A helix-borne phenylalanine, with a lysine beside it and a methionine one turn along, marks this site on a putative quinol monooxygenase from Undibacterium arcticum. The site spans helices and strands, and the binder is an antibody Fv. Every structure and binding outcome here is computed, and none is measured.

Target: MNKFVLLVEFQVKPDDLTQFMDLVNANAHASVADEPGCLQFDVMQTLDDPCKVVLYEVYASENAFKEHMAMPHTQSFLAAGKPLVSGQKGLPMSRKAAPPIKHG

Starting design: VH: EVQLQQSGAELVRAGSSVKMSCKASGYTSTFVMMNWVKQRPGQGLEWIGYIFLDDGMTKYNEKFKGKTTLTVDKSSSTAYMQLRSLTSEDSAVYFCARNDLGESFFTFAYWGQGTTLTVSS VL: DISMTQGTSSLSARLGDRVTISCRASQDIHKGLNWYQQKPDGTVSLLIYYAKYLESGVPSRFSGSGSGTDYSLTISTLEQEDIATYFCQQGRGLLTTFGGGTKLEIK

The predicted pose of the binder on its target:
């Protein structure tokens, strides 16, 4: 089956960026470490707006993503992060191709 | 802001079925979970189940599995709840409550006004 | 399933009093607890999420605390508009459940 991929964009309030990045990085690490179904969780900032934070999340299945949503580290991040952002949207996708990653 | 508009009060006979609706408006989200909650007169809140508005995936409280069917019309952002084989135990106010992606799971930030169901013998 | 117990079903207090409403879970819910207010007209709204975070628009006199199995909602200075029934809710398990509610009356 194709992997379930989620691209999430946050618009972070400028005064809260450092706190938000600490929270989202901790969640990203916990997700990969503690969830067998979380295969990848990249945290990125756009080059033209560092307050625009983008997550690239890969799950083994849509159910694995919904299990991720129930995890304590996820719930903690969402609750603590909610007042730090002014906007959020997600784009779910099906991964069609994934050539092997080269290590640099 | 998100608004949840529920269908009007229902008076139905025991043994029949009823279908009530909850229409969401005012928010654009990729994932929306619509939850349903029962409240009998003078009693507390009881979770029935949820449905995702995007793909219709459901989860039910086991107590309500034989009783309820949740469906969705994605094009109109409307969730429906059907109750079957009605008895006086089903007389209650039924709320829809919304949980969006980006909020903690089962956090109901938005509630409908409730639909009153009265089951007559 | 995780059951939720609110210690009192009804509570009376005077305007200006500090009021605390308790909630106990049958097992550790890891702060996955929310508080809701139901006004006499039946309107339900979220007050507190994840044990302690205040929902937007909720007055700062409301606060939540707790961990593990024991949680509380506090109103620091009771106002007339706080006449309502208060429900806790766990969202940690595979299913969600509500407490039985605490009806708050002002004398």
């Amino acid at each position: 089956m194709n992997k379930f991929v989620l691209l999430v964009e946050f618009q972070v309030k400028p005064d809260d960026l450092t706190q938000f990045m600490d929270l989202v990085n901790a969640n990203a690490h916990a997700s990969v470490a503690d969830e067998p179904g979380c295969l990848q969780f990249d945290v990125m900032q756009t080059l033209d707006d560092p307050c625009k934070v983008v997550l690239y999340e890969v799950y083994a299945s849509e159910n694995a993503f919904k299990e991720h949503m129930a995890m304590p580290h996820t719930q903690s991040f969402l609750a603590a992060g909610k007042p730090l952002v002014s906007g959020q949207k997600g784009l779910p996708m099906s991964r069609k191709a994934a050539p092997p990653i080269k290590h640099g | 802001e998100v608004q949840l508009q529920q269908s009007g009060a229902e008076l139905v006979r025991a043994g029949s079925s009823v279908k009530m609706s909850c229409k969401a408006s005012g928010y654009t989200s990729t994932f929306v979970m619509m939850n349903w909650v029962k409240q009998r007169p003078g009693q507390g809140l009881e979770w029935i189940g949820y449905i995702f508005l995007d793909d219709g995936m459901t989860k039910y409280n086991e107590k309500f599995k034989g009783k309820t069917t949740l469906t969705v019309d994605k094009s109109s952002s409307t969730a429906y709840m059907q109750l079957r084989s009605l008895t006086s135990e089903d007389s209650a106010v039924y709320f829809c409550a919304r949980n969006d992606l980006g909020e903690s799971f089962f956090t109901f930030a938005y509630w409908g006004q409730g639909t009153t169901l009265t089951v007559s013998s | 399933d995780i059951s939720m117990t609110q210690g009192t079903s009804s509570l009376s207090a005077r305007l200006g009093d500090r009021v605390t409403i308790s909630c106990r879970a049958s097992q550790d819910i890891h702060k996955g607890l929310n508080w809701y207010q139901q006004k006499p007209d039946g309107t339900v709204s979220l007050l507190i999420y994840y044990a302690k975070y205040l929902e937007s628009g909720v007055p700062s006199r409301f606060s939540g605390s707790g961990s593990g199995t024991d949680y509380s909602l506090t109103i620091s200075t009771l106002e007339q508009e706080d006449i309502a029934t208060y429900f806790c809710q766990q969202g940690r398990g595979l299913l969600t459940t509500f407490g039985g509610g605490t009806k708050l009356e002002i004398k």

Binder residues carry H: or L: for the heavy or light chain, and target residues have no prefix. Numbering is sequential along each chain. The starting design, the first running best, has no reliably modelled pose.

## Step 1: CDR-H3

Under H:S104→G, predicted affinity goes up. The glycine makes no lasting contact with the target, and there is no earlier pose for comparison, so contacts do not explain the gain. Glycine may let the loop bend in a way serine disfavors. The substitution is carried forward.

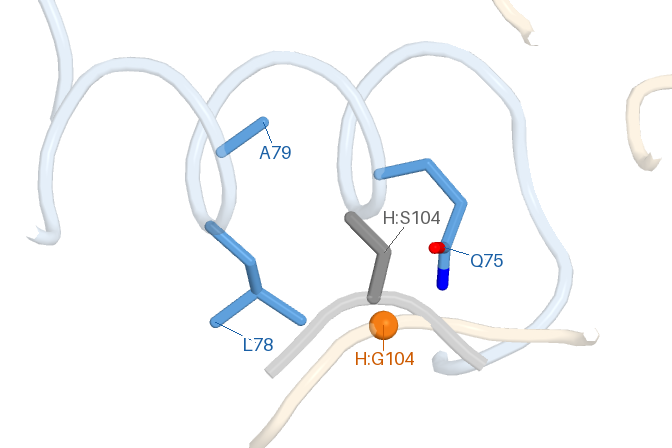
H:S104→G near Q75, L78 and A79, with the old side chain gray, the new one orange and target residues blue. In every panel, a dashed line is a polar contact in that particular model; the description keeps to bonds found in a majority of the models.

## Step 2: CDR-H2 and CDR-H3

H:M57→D, H:L101→E and H:G102→F, placed in the running best, shift predicted binding favorably. In CDR-H2, a methionine that grazed N63 and K66 becomes an aspartate salt-bridged to K66. In CDR-H3, H:E101 trades leucine's contact with M69 for hydrogen bonds to Q88 and G90. Where glycine only brushed M69 and L78, H:F102 lies against V8, Q88, K89 and G90.

Charge pairing and burial of the ring are both plausible contributors. All three substitutions stay.

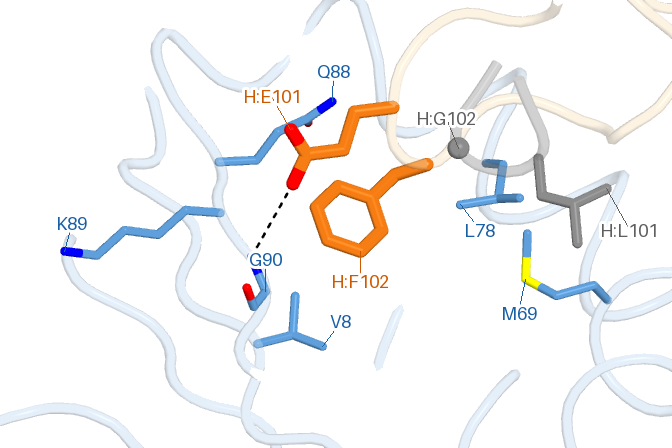
H:G102→F and H:L101→E with V8, M69, L78, Q88, K89 and G90.

## Step 3: CDR-H1, CDR-H3 and CDR-L2

For H:F31→L, H:G104→L and L:E55→S, the predicted verdict is a badly impaired binder. The H:F31 ring reached L6, F65 and G90, while leucine keeps only F65. H:L104 presses against Q75, and L:S55 loses the salt bridge to K82. The pose shifts, and H:F102 leaves V8, K89 and G90 for K82 and V85. A smaller anchor and a bulkier loop could each be responsible. The set is dropped.

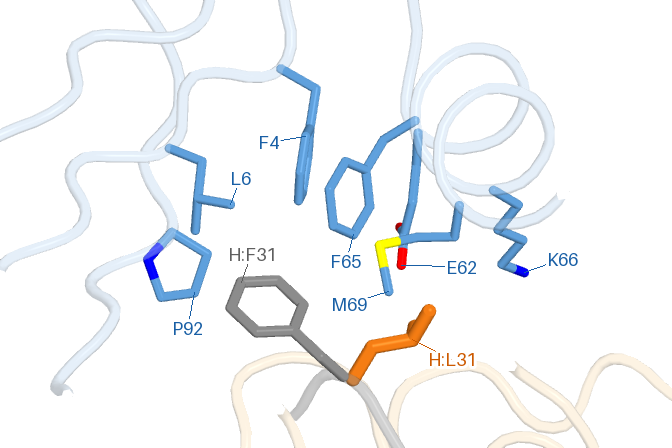
H:F31→L with target residues including L6, F65 and K66.

## Step 4: CDR-H1 and CDR-L3

H:F31→N with L:G91→T appears strongly detrimental to predicted binding. The model no longer settles on a pose. Asparagine is a poor stand-in for a ring lying on L6 and F65, and threonine could constrain a backbone that was hydrogen-bonded to Q75. Neither is kept.

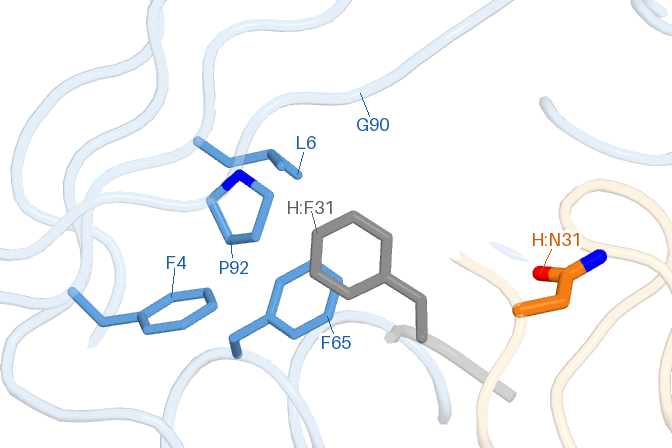
H:F31→N laid onto the earlier design's pose, with F4, L6, F65, G90 and P92.

## Step 5: CDR-H1 and the light framework

The H:T30→F, L:Y49→N variant is expected to bind more strongly than the running best. Threonine only skimmed P92, whereas H:F30 covers L6, F65, G90 and P92. Its neighbor H:F31 gives up L6 and picks up E62 and K66. In the framework, L:N49 retains little of the tyrosine's contact with A79.

Fuller cover of the hydrophobic patch is the likelier cause, though neither substitution is tested alone. Both are carried forward.

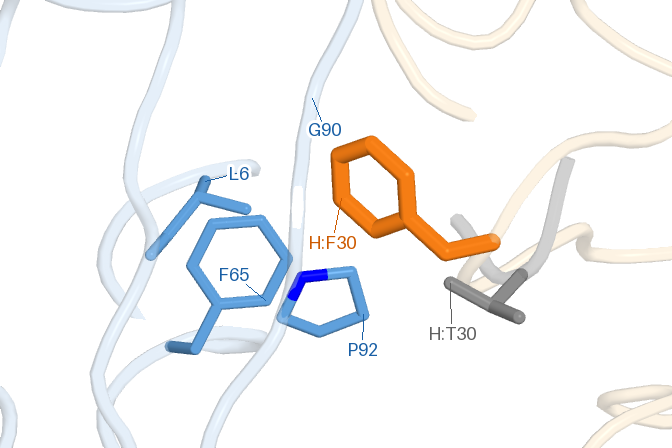
H:T30→F with L6, F65, G90 and P92.

## Step 6: The heavy-chain loops

What H:F30→A, H:F52→Y and H:E103→G do to predicted binding is reduce it sharply. No dependable pose remains. Alanine removes the ring over L6 and F65, glycine removes a salt bridge to K82, and tyrosine adds a hydroxyl to the ring beside K66. Either removal could be costly, and the running best stands.

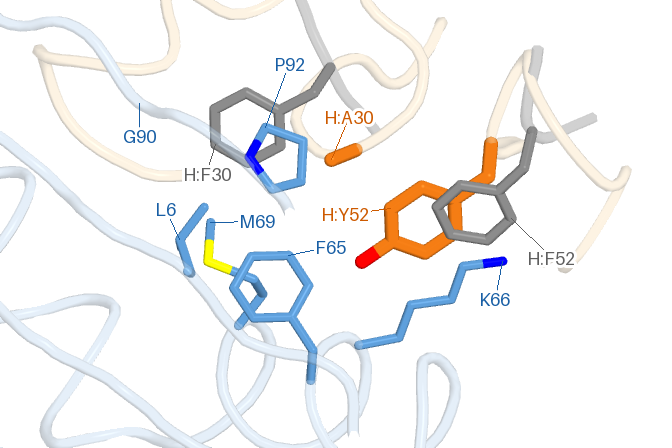
H:F30→A and H:F52→Y with L6, F65, K66, M69, G90 and P92.

## Step 7: CDR-H2, CDR-H3 and the light framework

Under H:F52→Y, H:F102→N and L:N49→Y, predicted affinity falls steeply. H:Y52 still rests on K66, and L:Y49 regains A79. H:N102 touches K82 and hydrogen-bonds to Q88, but loses the ring's contacts with V8 and K89. A polar bond probably cannot replace that nonpolar burial, although the other substitutions may share the cost. None is retained.

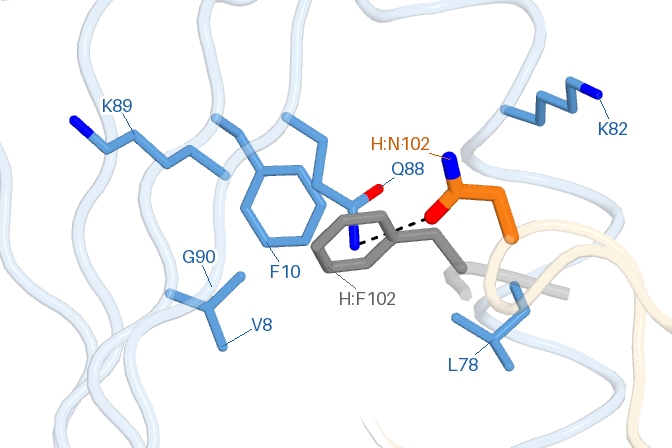
H:F102→N with target residues including V8, K82, Q88 and K89.

## Step 8: CDR-H1 and CDR-L3

Placing H:F31→G and L:G91→S in the running best shifts predicted binding unfavorably. The ring spanned E62, F65 and K66, while glycine only grazes F65. L:S91 turns a faint contact with Q75 into a backbone hydrogen bond. The result suggests that the H:F31 ring is useful even with H:F30 present. The pair is discarded.

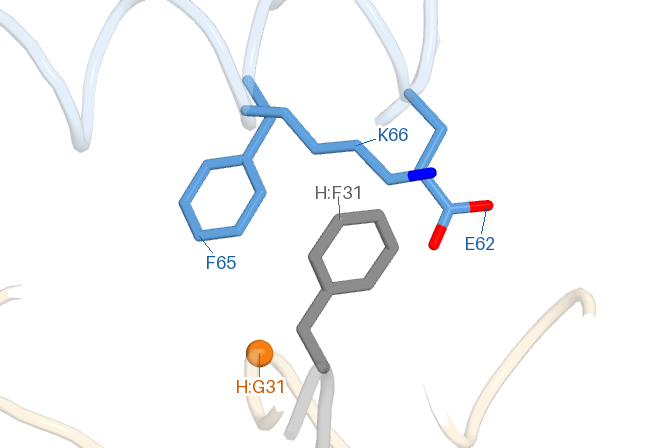
H:F31→G with E62, F65 and K66.

## Step 9: CDR-H2 and CDR-L2

H:F52→Y with L:Y53→N earns a predicted verdict of severely impaired. The model cannot place this variant with confidence. L:Y53 lay across A79 and A80, whose small side chains offer a flat surface suited to a ring. Other H:Y52 variants hold a pose, which casts suspicion on the asparagine without isolating it. The running best is unchanged.

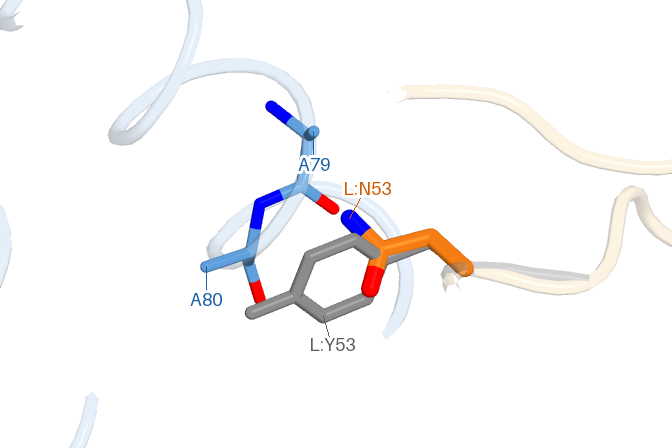
L:Y53→N laid onto the earlier design's pose, with A79 and A80.

## Step 10: CDR-L2

L:Y50→F with L:E55→D appears inconsequential for predicted binding. The ring keeps Q75 and S76 but loses A79. The shorter aspartate no longer pairs with K82, and L:H30 gains contact with P72. Neither the hydroxyl nor this salt bridge seems essential, so the same bridge's loss is a weak explanation for step 3. The pair is not adopted.

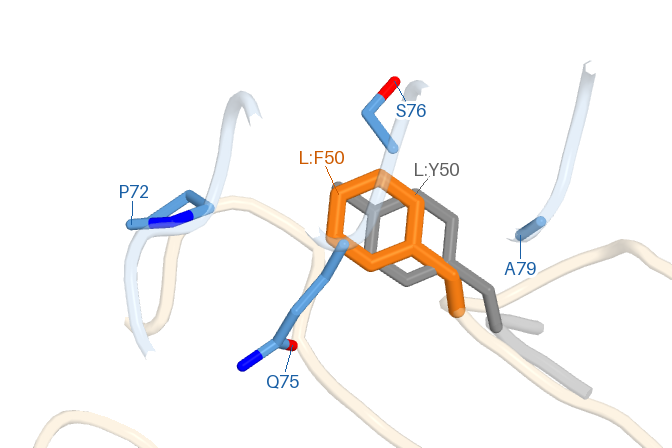
L:Y50→F with P72, Q75, S76 and A79.

## Step 11: CDR-L2 and CDR-L3

The L:Y50→G, L:G93→K variant is expected to bind more weakly than the running best. Glycine abandons Q75 and S76 and just brushes A79. L:K93 finds no stable partner where glycine had skimmed A70. Read with step 10, this suggests that the ring of L:Y50 matters more than its hydroxyl, though the lysine may also hurt. Both are dropped.

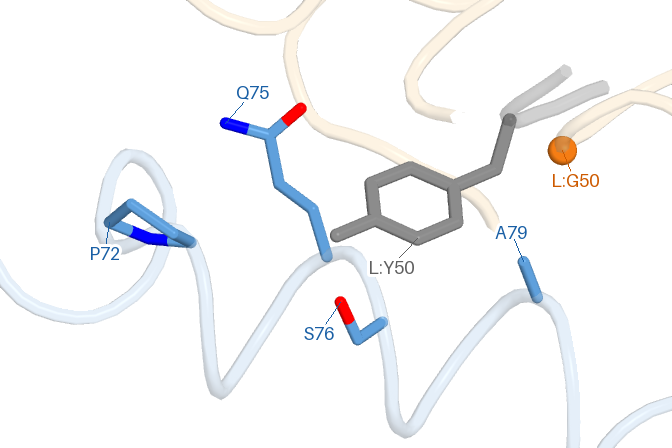
L:Y50→G with P72, Q75, S76 and A79.

## Step 12: CDR-H3 and CDR-L1

What H:F105→L and L:G32→A do to predicted binding is improve it. Phenylalanine lay against K66 and M69, while leucine sits on M69 and A70, and L:L94 also reaches A70. L:A32 lightly touches Q75, where glycine had no lasting contact. Leucine may fit this nonpolar stretch of helix better, or alanine may steady its loop. Both enter the running best.

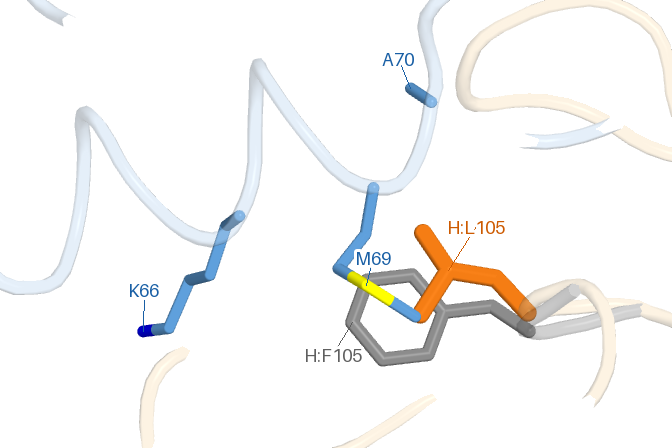
H:F105→L with K66, M69 and A70.

## Step 13: CDR-H1 and CDR-H2

Under H:M33→F and H:T58→A, predicted affinity goes down. Unlike the methionine, H:F33 contacts K66, while H:T58 and its replacement both lack steady target contact. H:F31 loses K66 and takes over L6 from H:F30. The added ring may crowd neighbors that were already well seated. Neither substitution is kept.

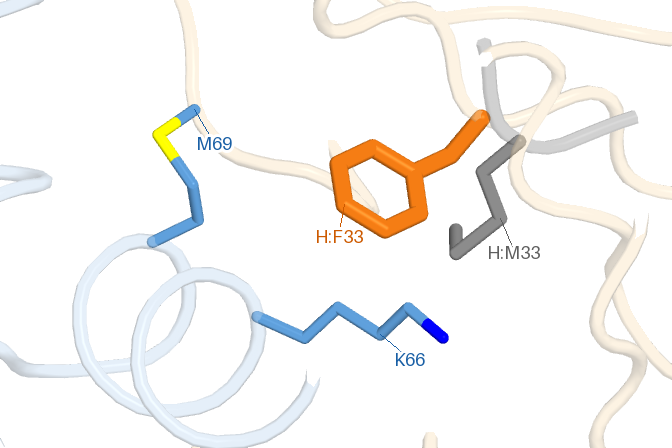
H:M33→F with K66 and M69.

## Step 14: CDR-H2 and CDR-L3

H:F52→Y and L:G91→T, introduced into the running best, move predicted binding unfavorably. H:Y52 keeps K66 and adds a hydrogen bond to E62. L:T91 keeps the backbone bond to Q75 and adds a further hydrogen bond there. However, H:D55 loses its salt bridge to K66, H:E103 stops lying against K82, and L:Y50 leaves A79. The new bonds seemingly fail to repay these losses, and the pair is set aside.

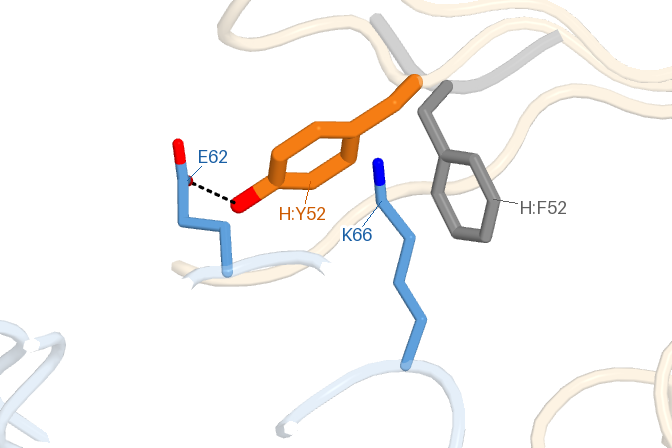
H:F52→Y with E62 and K66.

## Step 15: CDR-H1, CDR-H2 and CDR-L3

For H:F31→N, H:F52→Y and L:G91→T, the predicted verdict is a greatly impaired binder. H:N31 retains F65 but loses K66. H:Y52 stays on K66 without bonding to E62, and L:T91 binds Q75 as in step 14. Only H:F31→N separates this variant from that one, so the deeper drop points to the missing ring. The set is not adopted.

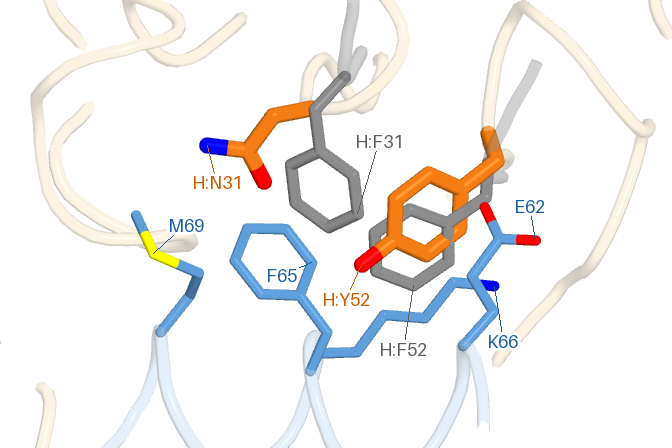
H:F31→N and H:F52→Y with E62, F65, K66 and M69.

## What the target wants

The best design overall comes from step 12 and carries the substitutions of steps 1, 2, 5 and 12. It has a confidently modelled interface and is predicted to bind far better than the start.

Final design: VH: EVQLQQSGAELVRAGSSVKMSCKASGYTSFFVMMNWVKQRPGQGLEWIGYIFLDDGDTKYNEKFKGKTTLTVDKSSSTAYMQLRSLTSEDSAVYFCARNDEFEGLFTFAYWGQGTTLTVSS VL: DISMTQGTSSLSARLGDRVTISCRASQDIHKALNWYQQKPDGTVSLLINYAKYLESGVPSRFSGSGSGTDYSLTISTLEQEDIATYFCQQGRGLLTTFGGGTKLEIK

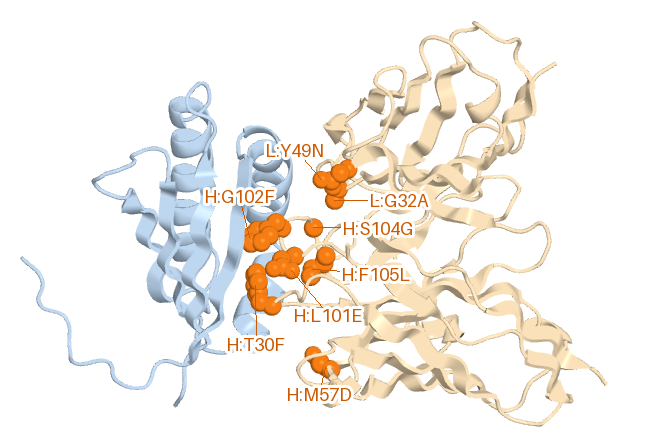
The final complex, with the target pale blue, the binder pale orange and side chains that differ from the start as orange spheres.

The predictions favor aromatic rings on the target's nonpolar surfaces. H:F30 covers L6, F65, G90 and P92, H:F31 meets F65 and K66, and H:F102 lies on V8, F10, Q88 and K89. L:Y50 and L:Y53 line the helix from Q75 to A80. Leucines at H:L105 and L:L94 suit the M69 and A70 stretch, and glycine is the preferred choice tried at H:G104.

Acidic side chains complement the target's lysines: H:D55 and H:D57 pair with K66, and H:E103 with K82. H:D54 and H:D55 sit close to the like-charged E62, an apparently tolerated cost. The hydrogen bonds H:E101 made in step 2 are absent from the final interface.

The predictions argue against replacing the anchoring rings with small or polar residues, most clearly at H:F31, and against adding a ring at H:M33. They also favor retaining H:F52 against K66 and L:G91, whose backbone bonds to Q75. Every variant altering either fares worse, although each also carries other substitutions.